Biochemist: A phenylalanine on one of the target's strands sits in the middle of this site, ringed by binder side chains. The target is a Roadblock/LAMTOR2 domain-containing protein from Nitrosopumilaceae: MSVTKSEKYHKLYETIQNLDSKIRFVTIIDYSGRLLFGGQREGVTDYLKPDLQKESLRHAMDAWKLRNKFSDFIGRGKYAIAEYEKLKRITIPLEQDKLIYITCEPQTNHDMLIKSILKLIE

The starting design is a 66-residue minibinder: MTAEEIRRLTIRELAALLERISEEKGSNTAWVSYGELKNMMEDGDEELSPGVHEHFVRRAMRALRQ

Modelled complex:
Amino acid sequence: MSVTKSEKYHKLYETIQNLDSKIRFVTIIDYSGRLLFGGQREGVTDYLKPDLQKESLRHAMDAWKLRNKFSDFIGRGKYAIAEYEKLKRITIPLEQDKLIYITCEPQTNHDMLIKSILKLIE
Amino acid sequence: MTAEEIRRLTIRELAALLERISEEKGSNTAWVSYGELKNMMEDGDEELSPGVHEHFVRRAMRALRQ
Repeated sequence: MSVTKSEKYHKLYETIQNLDSKIRFVTIIDYSGRLLFGGQREGVTDYLKPDLQKESLRHAMDAWKLRNKFSDFIGRGKYAIAEYEKLKRITIPLEQDKLIYITCEPQTNHDMLIKSILKLIE
Repeated sequence: MTAEEIRRLTIRELAALLERISEEKGSNTAWVSYGELKNMMEDGDEELSPGVHEHFVRRAMRALRQ
């Protein structure tokens, strides 16, 4: 990743975090598993320890690799959400080869948040 | 360490610091930040822009307090 690209993802990360104070964690990853930019909101602790967090990221990437196989038939996938009792996980494709991975509080208005992010990355 | 001391670190020294914190404390903040710097170094980045640099300084300070 060039310095210019890291600045781009830094700005994207900051913009996303500022969309809603209920966001807990944002990261941008590529499909090879590389962390490009992100992290936990200050003052918020993650429920998942690093090993489980890594598994959750891997799972999200693998799921989107599968979803992308369907694009020729039902169109490009736009987002996925998994709602747990203690948080919501939202994943959104970015460019052709990257993923935005977000966790947020259960009370988050995810429809509005997702709409805002999709408009931001158009 | 103080924020000023952390700001003087090279990208490699900062990555090494975050790796140690990650191993010692199990911190997601440290682990994610280390992974990001490692990827930047593998891509040939030798310097961080001021905004990106300050981001990692704040992350290191936060991780040390955990």

Structural biologist: That is target Phe37, which the binder meets with helices 3 and 4. None of these binders has been made or assayed, so every structure and binding effect is a prediction.

Biochemist: What does S49F do?

Structural biologist: Binder Ser49, in the loop between those helices, hydrogen-bonds to target Glu7. The predicted effect is negative. The mutant cannot be placed reliably, so I can only infer that losing the hydroxyl or adding bulk hurts.

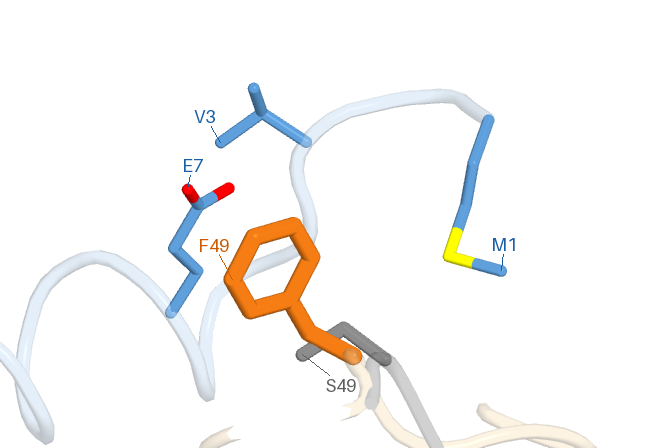
S49F near target Met1, Val3 and Glu7, with the old side chain gray, the new one orange and target residues blue. Throughout, dashed lines are the polar contacts of just the one model drawn; the text goes by what most predictions agree on, which may be fewer bonds.

Biochemist: And W31D with S49N?

Structural biologist: Binder Trp31, on helix 3, lies against target Leu35, Gln53, Lys54 and Leu57, while Ser49 holds target Glu7. Computed binding goes down sharply, leaving no dependable arrangement. A carboxylate probably suits that largely greasy patch poorly, but the edits' effects cannot be separated.

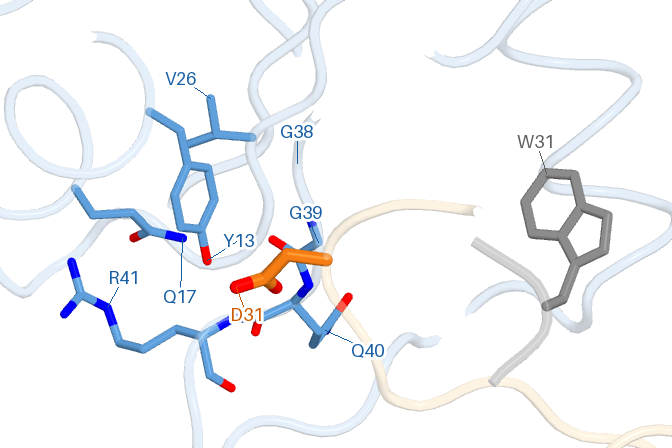
W31D, with the mutant overlaid on the parent's pose, showing target Tyr13, Gln17, Val26 and Gly38 through Arg41.

Biochemist: What about E36L?

Structural biologist: Binder Glu36, on helix 3, touches target Leu35, Phe37 and Gly38, hydrogen-bonding to the glycine's backbone. The edit is predicted to be neutral. Leucine loses that bond and adds contact with target Leu36, perhaps an even trade.

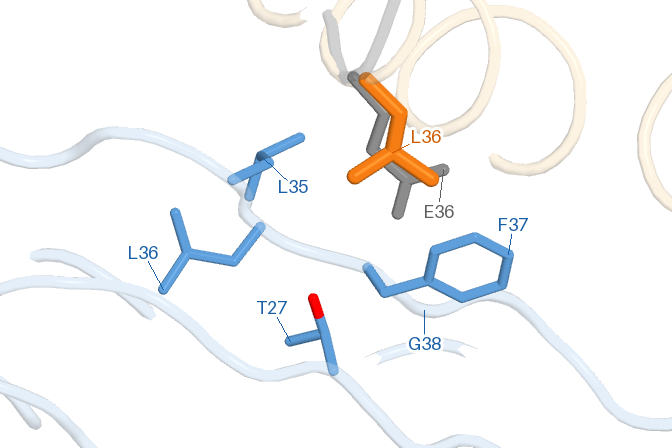
E36L beside target Thr27 and Leu35 through Gly38.

Biochemist: R62N?

Structural biologist: Binder Arg62, on helix 4, hydrogen-bonds to the target's Gln40 backbone and rests against its Glu42. This mutant scores about level with the parent. Asparagine keeps only the Glu42 contact, possibly being too short to reach the backbone.

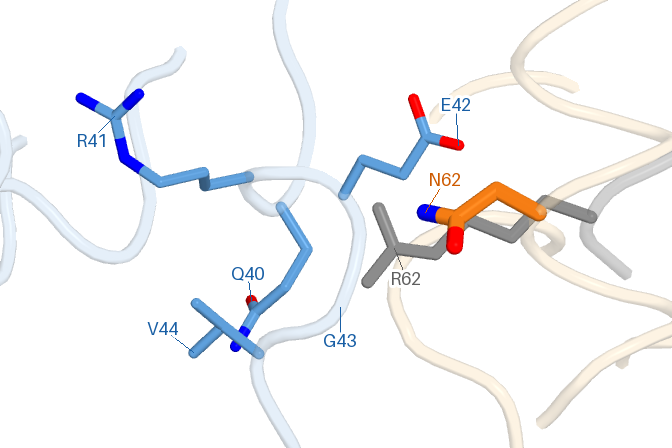
R62N beside target Gln40 through Val44.

Biochemist: How does G51T fare?

Structural biologist: Binder Gly51, on helix 4, grazes target His10. Computed binding hardly moves. Threonine meets His10 more fully, but binder Val52 loses target Phe37, which may offset that.

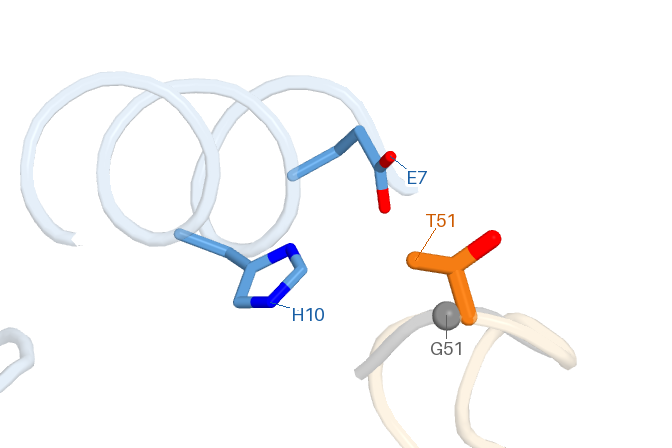
G51T near target Glu7 and His10.

Biochemist: And E36I?

Structural biologist: This replaces the same glutamate over target Leu35, Phe37 and Gly38. Computed binding goes up greatly, and this mutant becomes the parent. Isoleucine touches target Leu35 through Gly38, just as leucine does, so the contacts don't explain the difference. Its branch near the backbone may fit the strand more snugly.

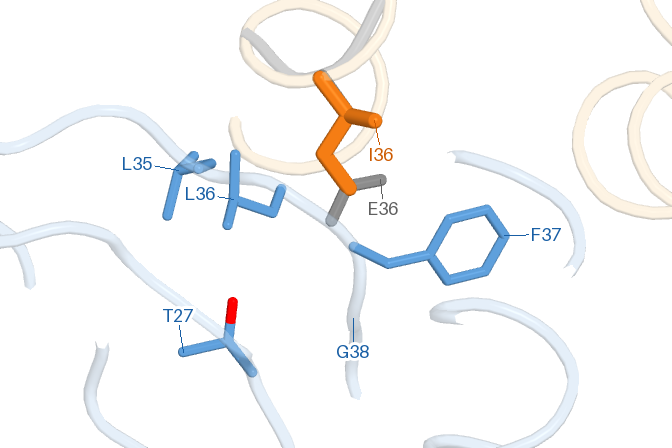
E36I beside target Thr27 and Leu35 through Gly38.

Biochemist: What does R62Q do?

Structural biologist: Binder Arg62 still meets the target's Gln40 backbone and Glu42. The predicted effect is strongly positive, and the edit is kept. Glutamine preserves those contacts and adds a hydrogen bond to the backbone of target Arg41. Nearby, binder His55 gains a bond to the target's Gly38 backbone, and binder Arg59 trades target Tyr13 and Gly39 for a salt bridge with Glu42. Glutamine's longer reach may explain its advantage over asparagine, though their parents differ.

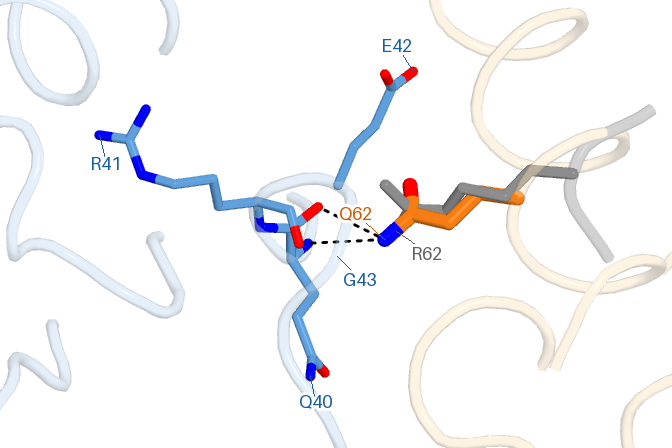
R62Q beside target Gln40 through Gly43.

Biochemist: V32T together with D45Q?

Structural biologist: Binder Val32, on helix 3, touches target Phe25, while the loop residue Asp45 has no consistent partner in this parent. The pair is predicted to be neutral. Threonine, shaped like valine, retains Phe25, and glutamine reaches target Val3 without evident net benefit.

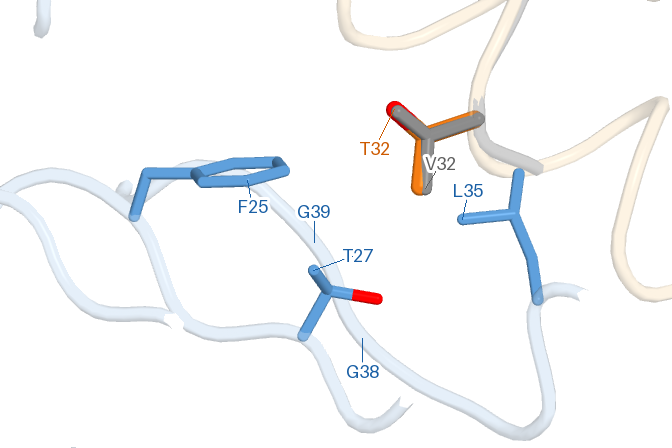
V32T near target Phe25, Thr27, Leu35, Gly38 and Gly39.

Biochemist: N28A together with R59Q?

Structural biologist: Binder Asn28, on helix 3, hydrogen-bonds to target Gln53 and, through its own backbone, to target Asp46. Arg59, on helix 4, pairs with target Glu42. The mutant scores above the parent and replaces it. Alanine keeps both neighbors but loses the Gln53 bond, while glutamine touches target Gly39 and bonds to the Gln40 backbone. Binder Thr29 also engages target Gln40 and Asp46. The helices may settle better here, though neither edit can be credited alone.

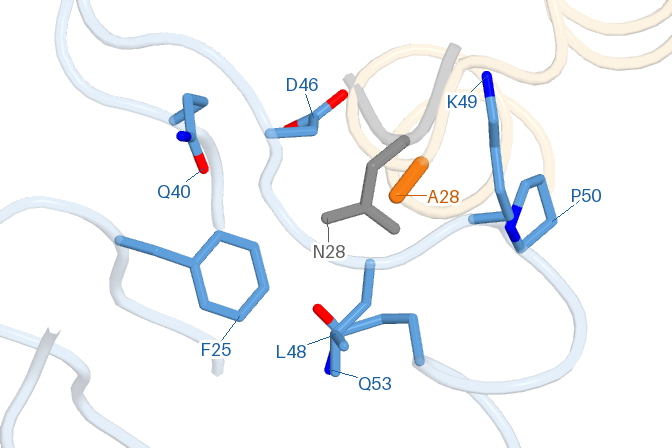
N28A near target Asp46, Leu48, Pro50 and Gln53.

Biochemist: What about G35S?

Structural biologist: Binder Gly35, on helix 3, only brushes target Leu35. The predicted effect is negligible. Binder Val32 picks up contact with Leu35, but serine itself remains marginal and probably adds little.

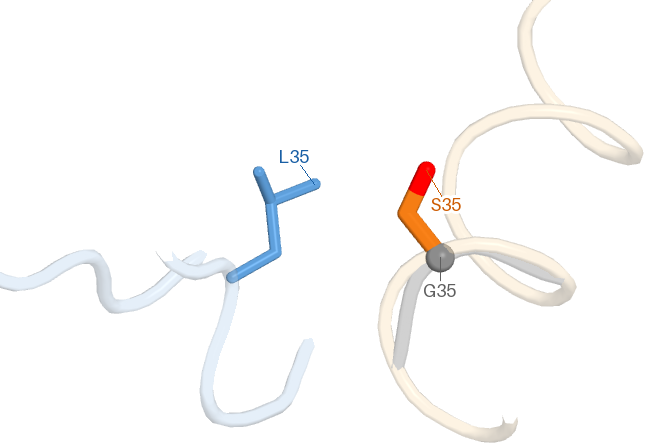
G35S beside target Leu35.

Biochemist: S22A?

Structural biologist: Binder Ser22, on helix 2, is at the fringe of target Pro50. Computed binding holds steady. Alanine is equally peripheral, suggesting the hydroxyl is dispensable. A salt bridge appears between binder Glu42 and target Arg34, without apparent gain.

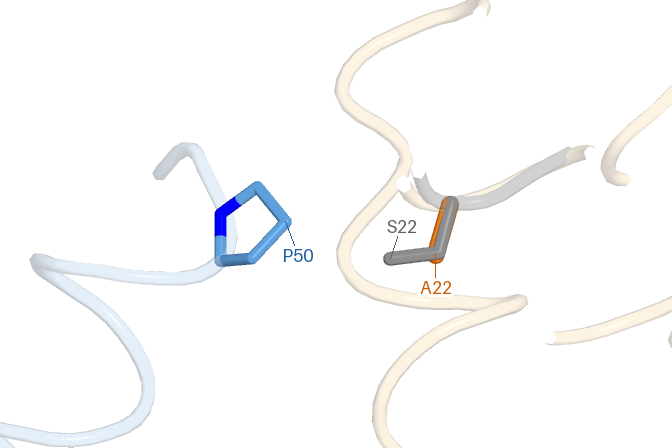
S22A near target Pro50.

Biochemist: How does A28T fare?

Structural biologist: Binder Ala28 sits against target Asp46 and Gln53. The mutant scores about the same as the parent. Threonine keeps these contacts and hydrogen-bonds to the backbone of target Leu48, perhaps only repaying the cost of shedding water.

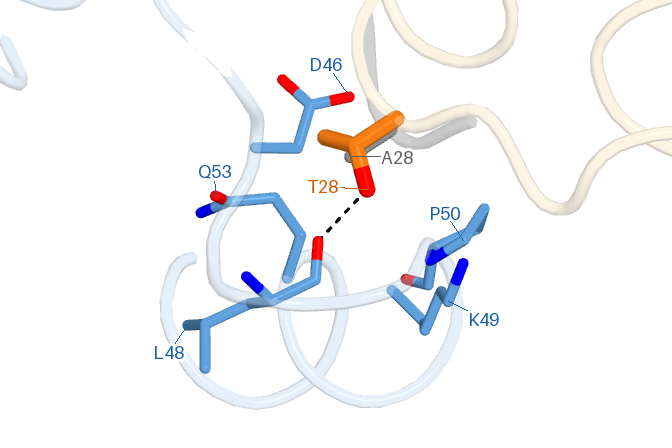
A28T near target Asp46, Leu48, Lys49, Pro50 and Gln53.

Biochemist: And G51P?

Structural biologist: Binder Gly51 still just skims target His10. The edit is predicted to be neutral. Proline's contact is equally faint, and with the threonine result, that suggests a tolerant position.

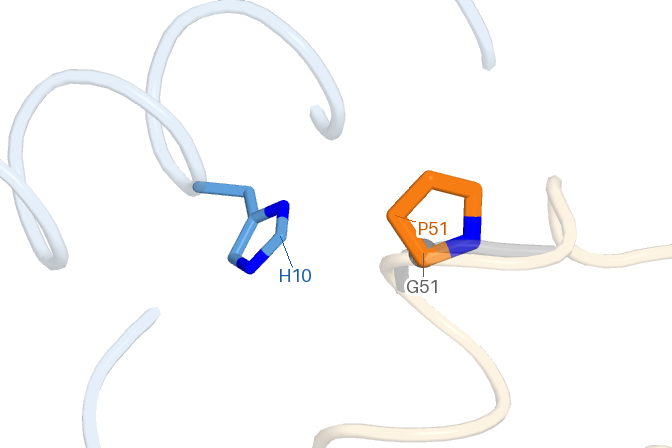
G51P beside target His10.

Biochemist: S27K together with S49R?

Structural biologist: Both are binder loop residues, with Ser27 lightly touching target Asp46 and Pro50, and Ser49 bonded to target Glu7. The pair is computed to be unfavorable. Lysine stays peripheral, while arginine forms a salt bridge with Glu7 and touches target Val3. However, binder Thr29 loses a hydrogen bond to Asp46, and binder Asp45 and Val52 leave target Ser2 and Glu7, respectively. Bulk at position 49 may disturb the fit, consistent with S49F, but S27K could contribute.

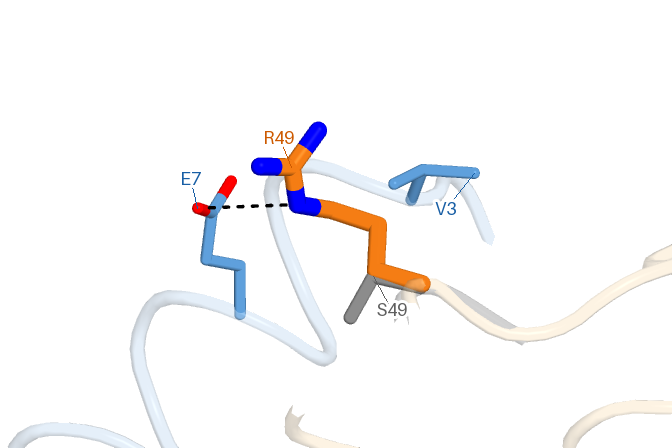
S49R near target Val3 and Glu7.

Biochemist: What does T29R do?

Structural biologist: Binder Thr29, on helix 3, touches target Gln40 and bonds to target Asp46 through side chain and backbone. Computed binding is essentially unchanged. Arginine swaps the side-chain bond for bonds to the target backbone at Gln40, Arg41 and Val44. Binder Gln62 loses its own to Arg41 and Val44, so the two seem to compete.

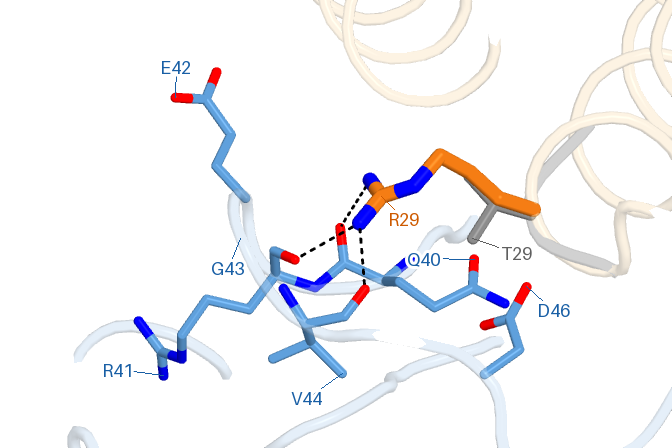
T29R beside target Gln40 through Val44 and Asp46.

Biochemist: What about D45E?

Structural biologist: In this parent, binder loop residue Asp45 touches target Ser2. The predicted effect is neutral. Glutamate hydrogen-bonds to target Ser6 instead, apparently exchanging one modest contact for another.

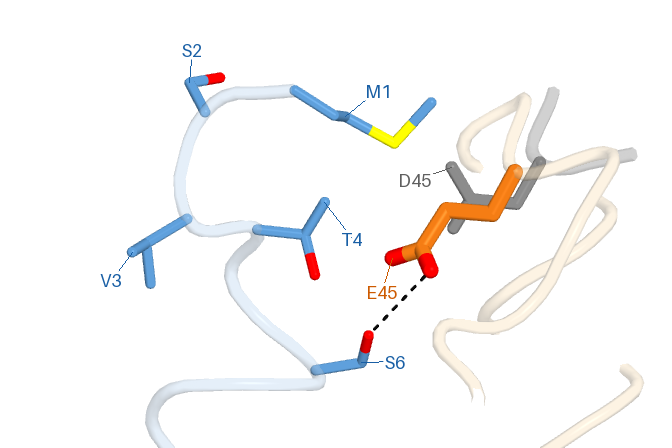
D45E near target Met1 through Thr4 and Ser6.

Biochemist: Which design is best overall?

Structural biologist: The one carrying E36I, R62Q, N28A and R59Q, which scores far above the start and has a confidently predicted interface: MTAEEIRRLTIRELAALLERISEEKGSATAWVSYGILKNMMEDGDEELSPGVHEHFVRQAMQALRQ

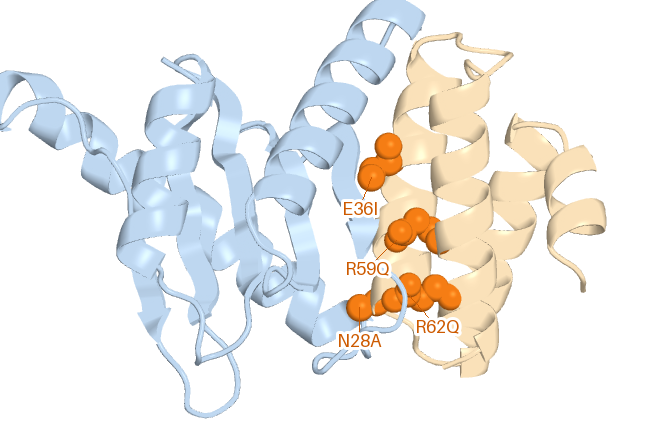
The whole final complex, with the target pale blue, the binder pale orange and side chains that differ from the start as orange spheres.

Biochemist: So what does this target want from a binder?

Structural biologist: The predictions favor a nonpolar center over target Leu35 through Gly38, with isoleucine at binder position 36 in preference to leucine or glutamate. Binder Met40, Val52, His55 and Phe56 surround target Phe37, though no edit probes them. Alongside, binder Trp31 covers the patch around target Leu35 and Leu57, and binder Val32 meets target Phe25.

At the rim, they favor neutral hydrogen-bonding side chains facing the target backbone from Gln40 to Val44. The evidence is clearest for binder Gln62, while Gln59 is supported only together with Ala28. They also favor a small serine at binder position 49, facing target Glu7.

They argue against bulk at 49 and, less certainly, an acid in place of Trp31. Extra contacts alone bring little predicted benefit, particularly at the fringe or where a new side chain takes over a neighbor's partners.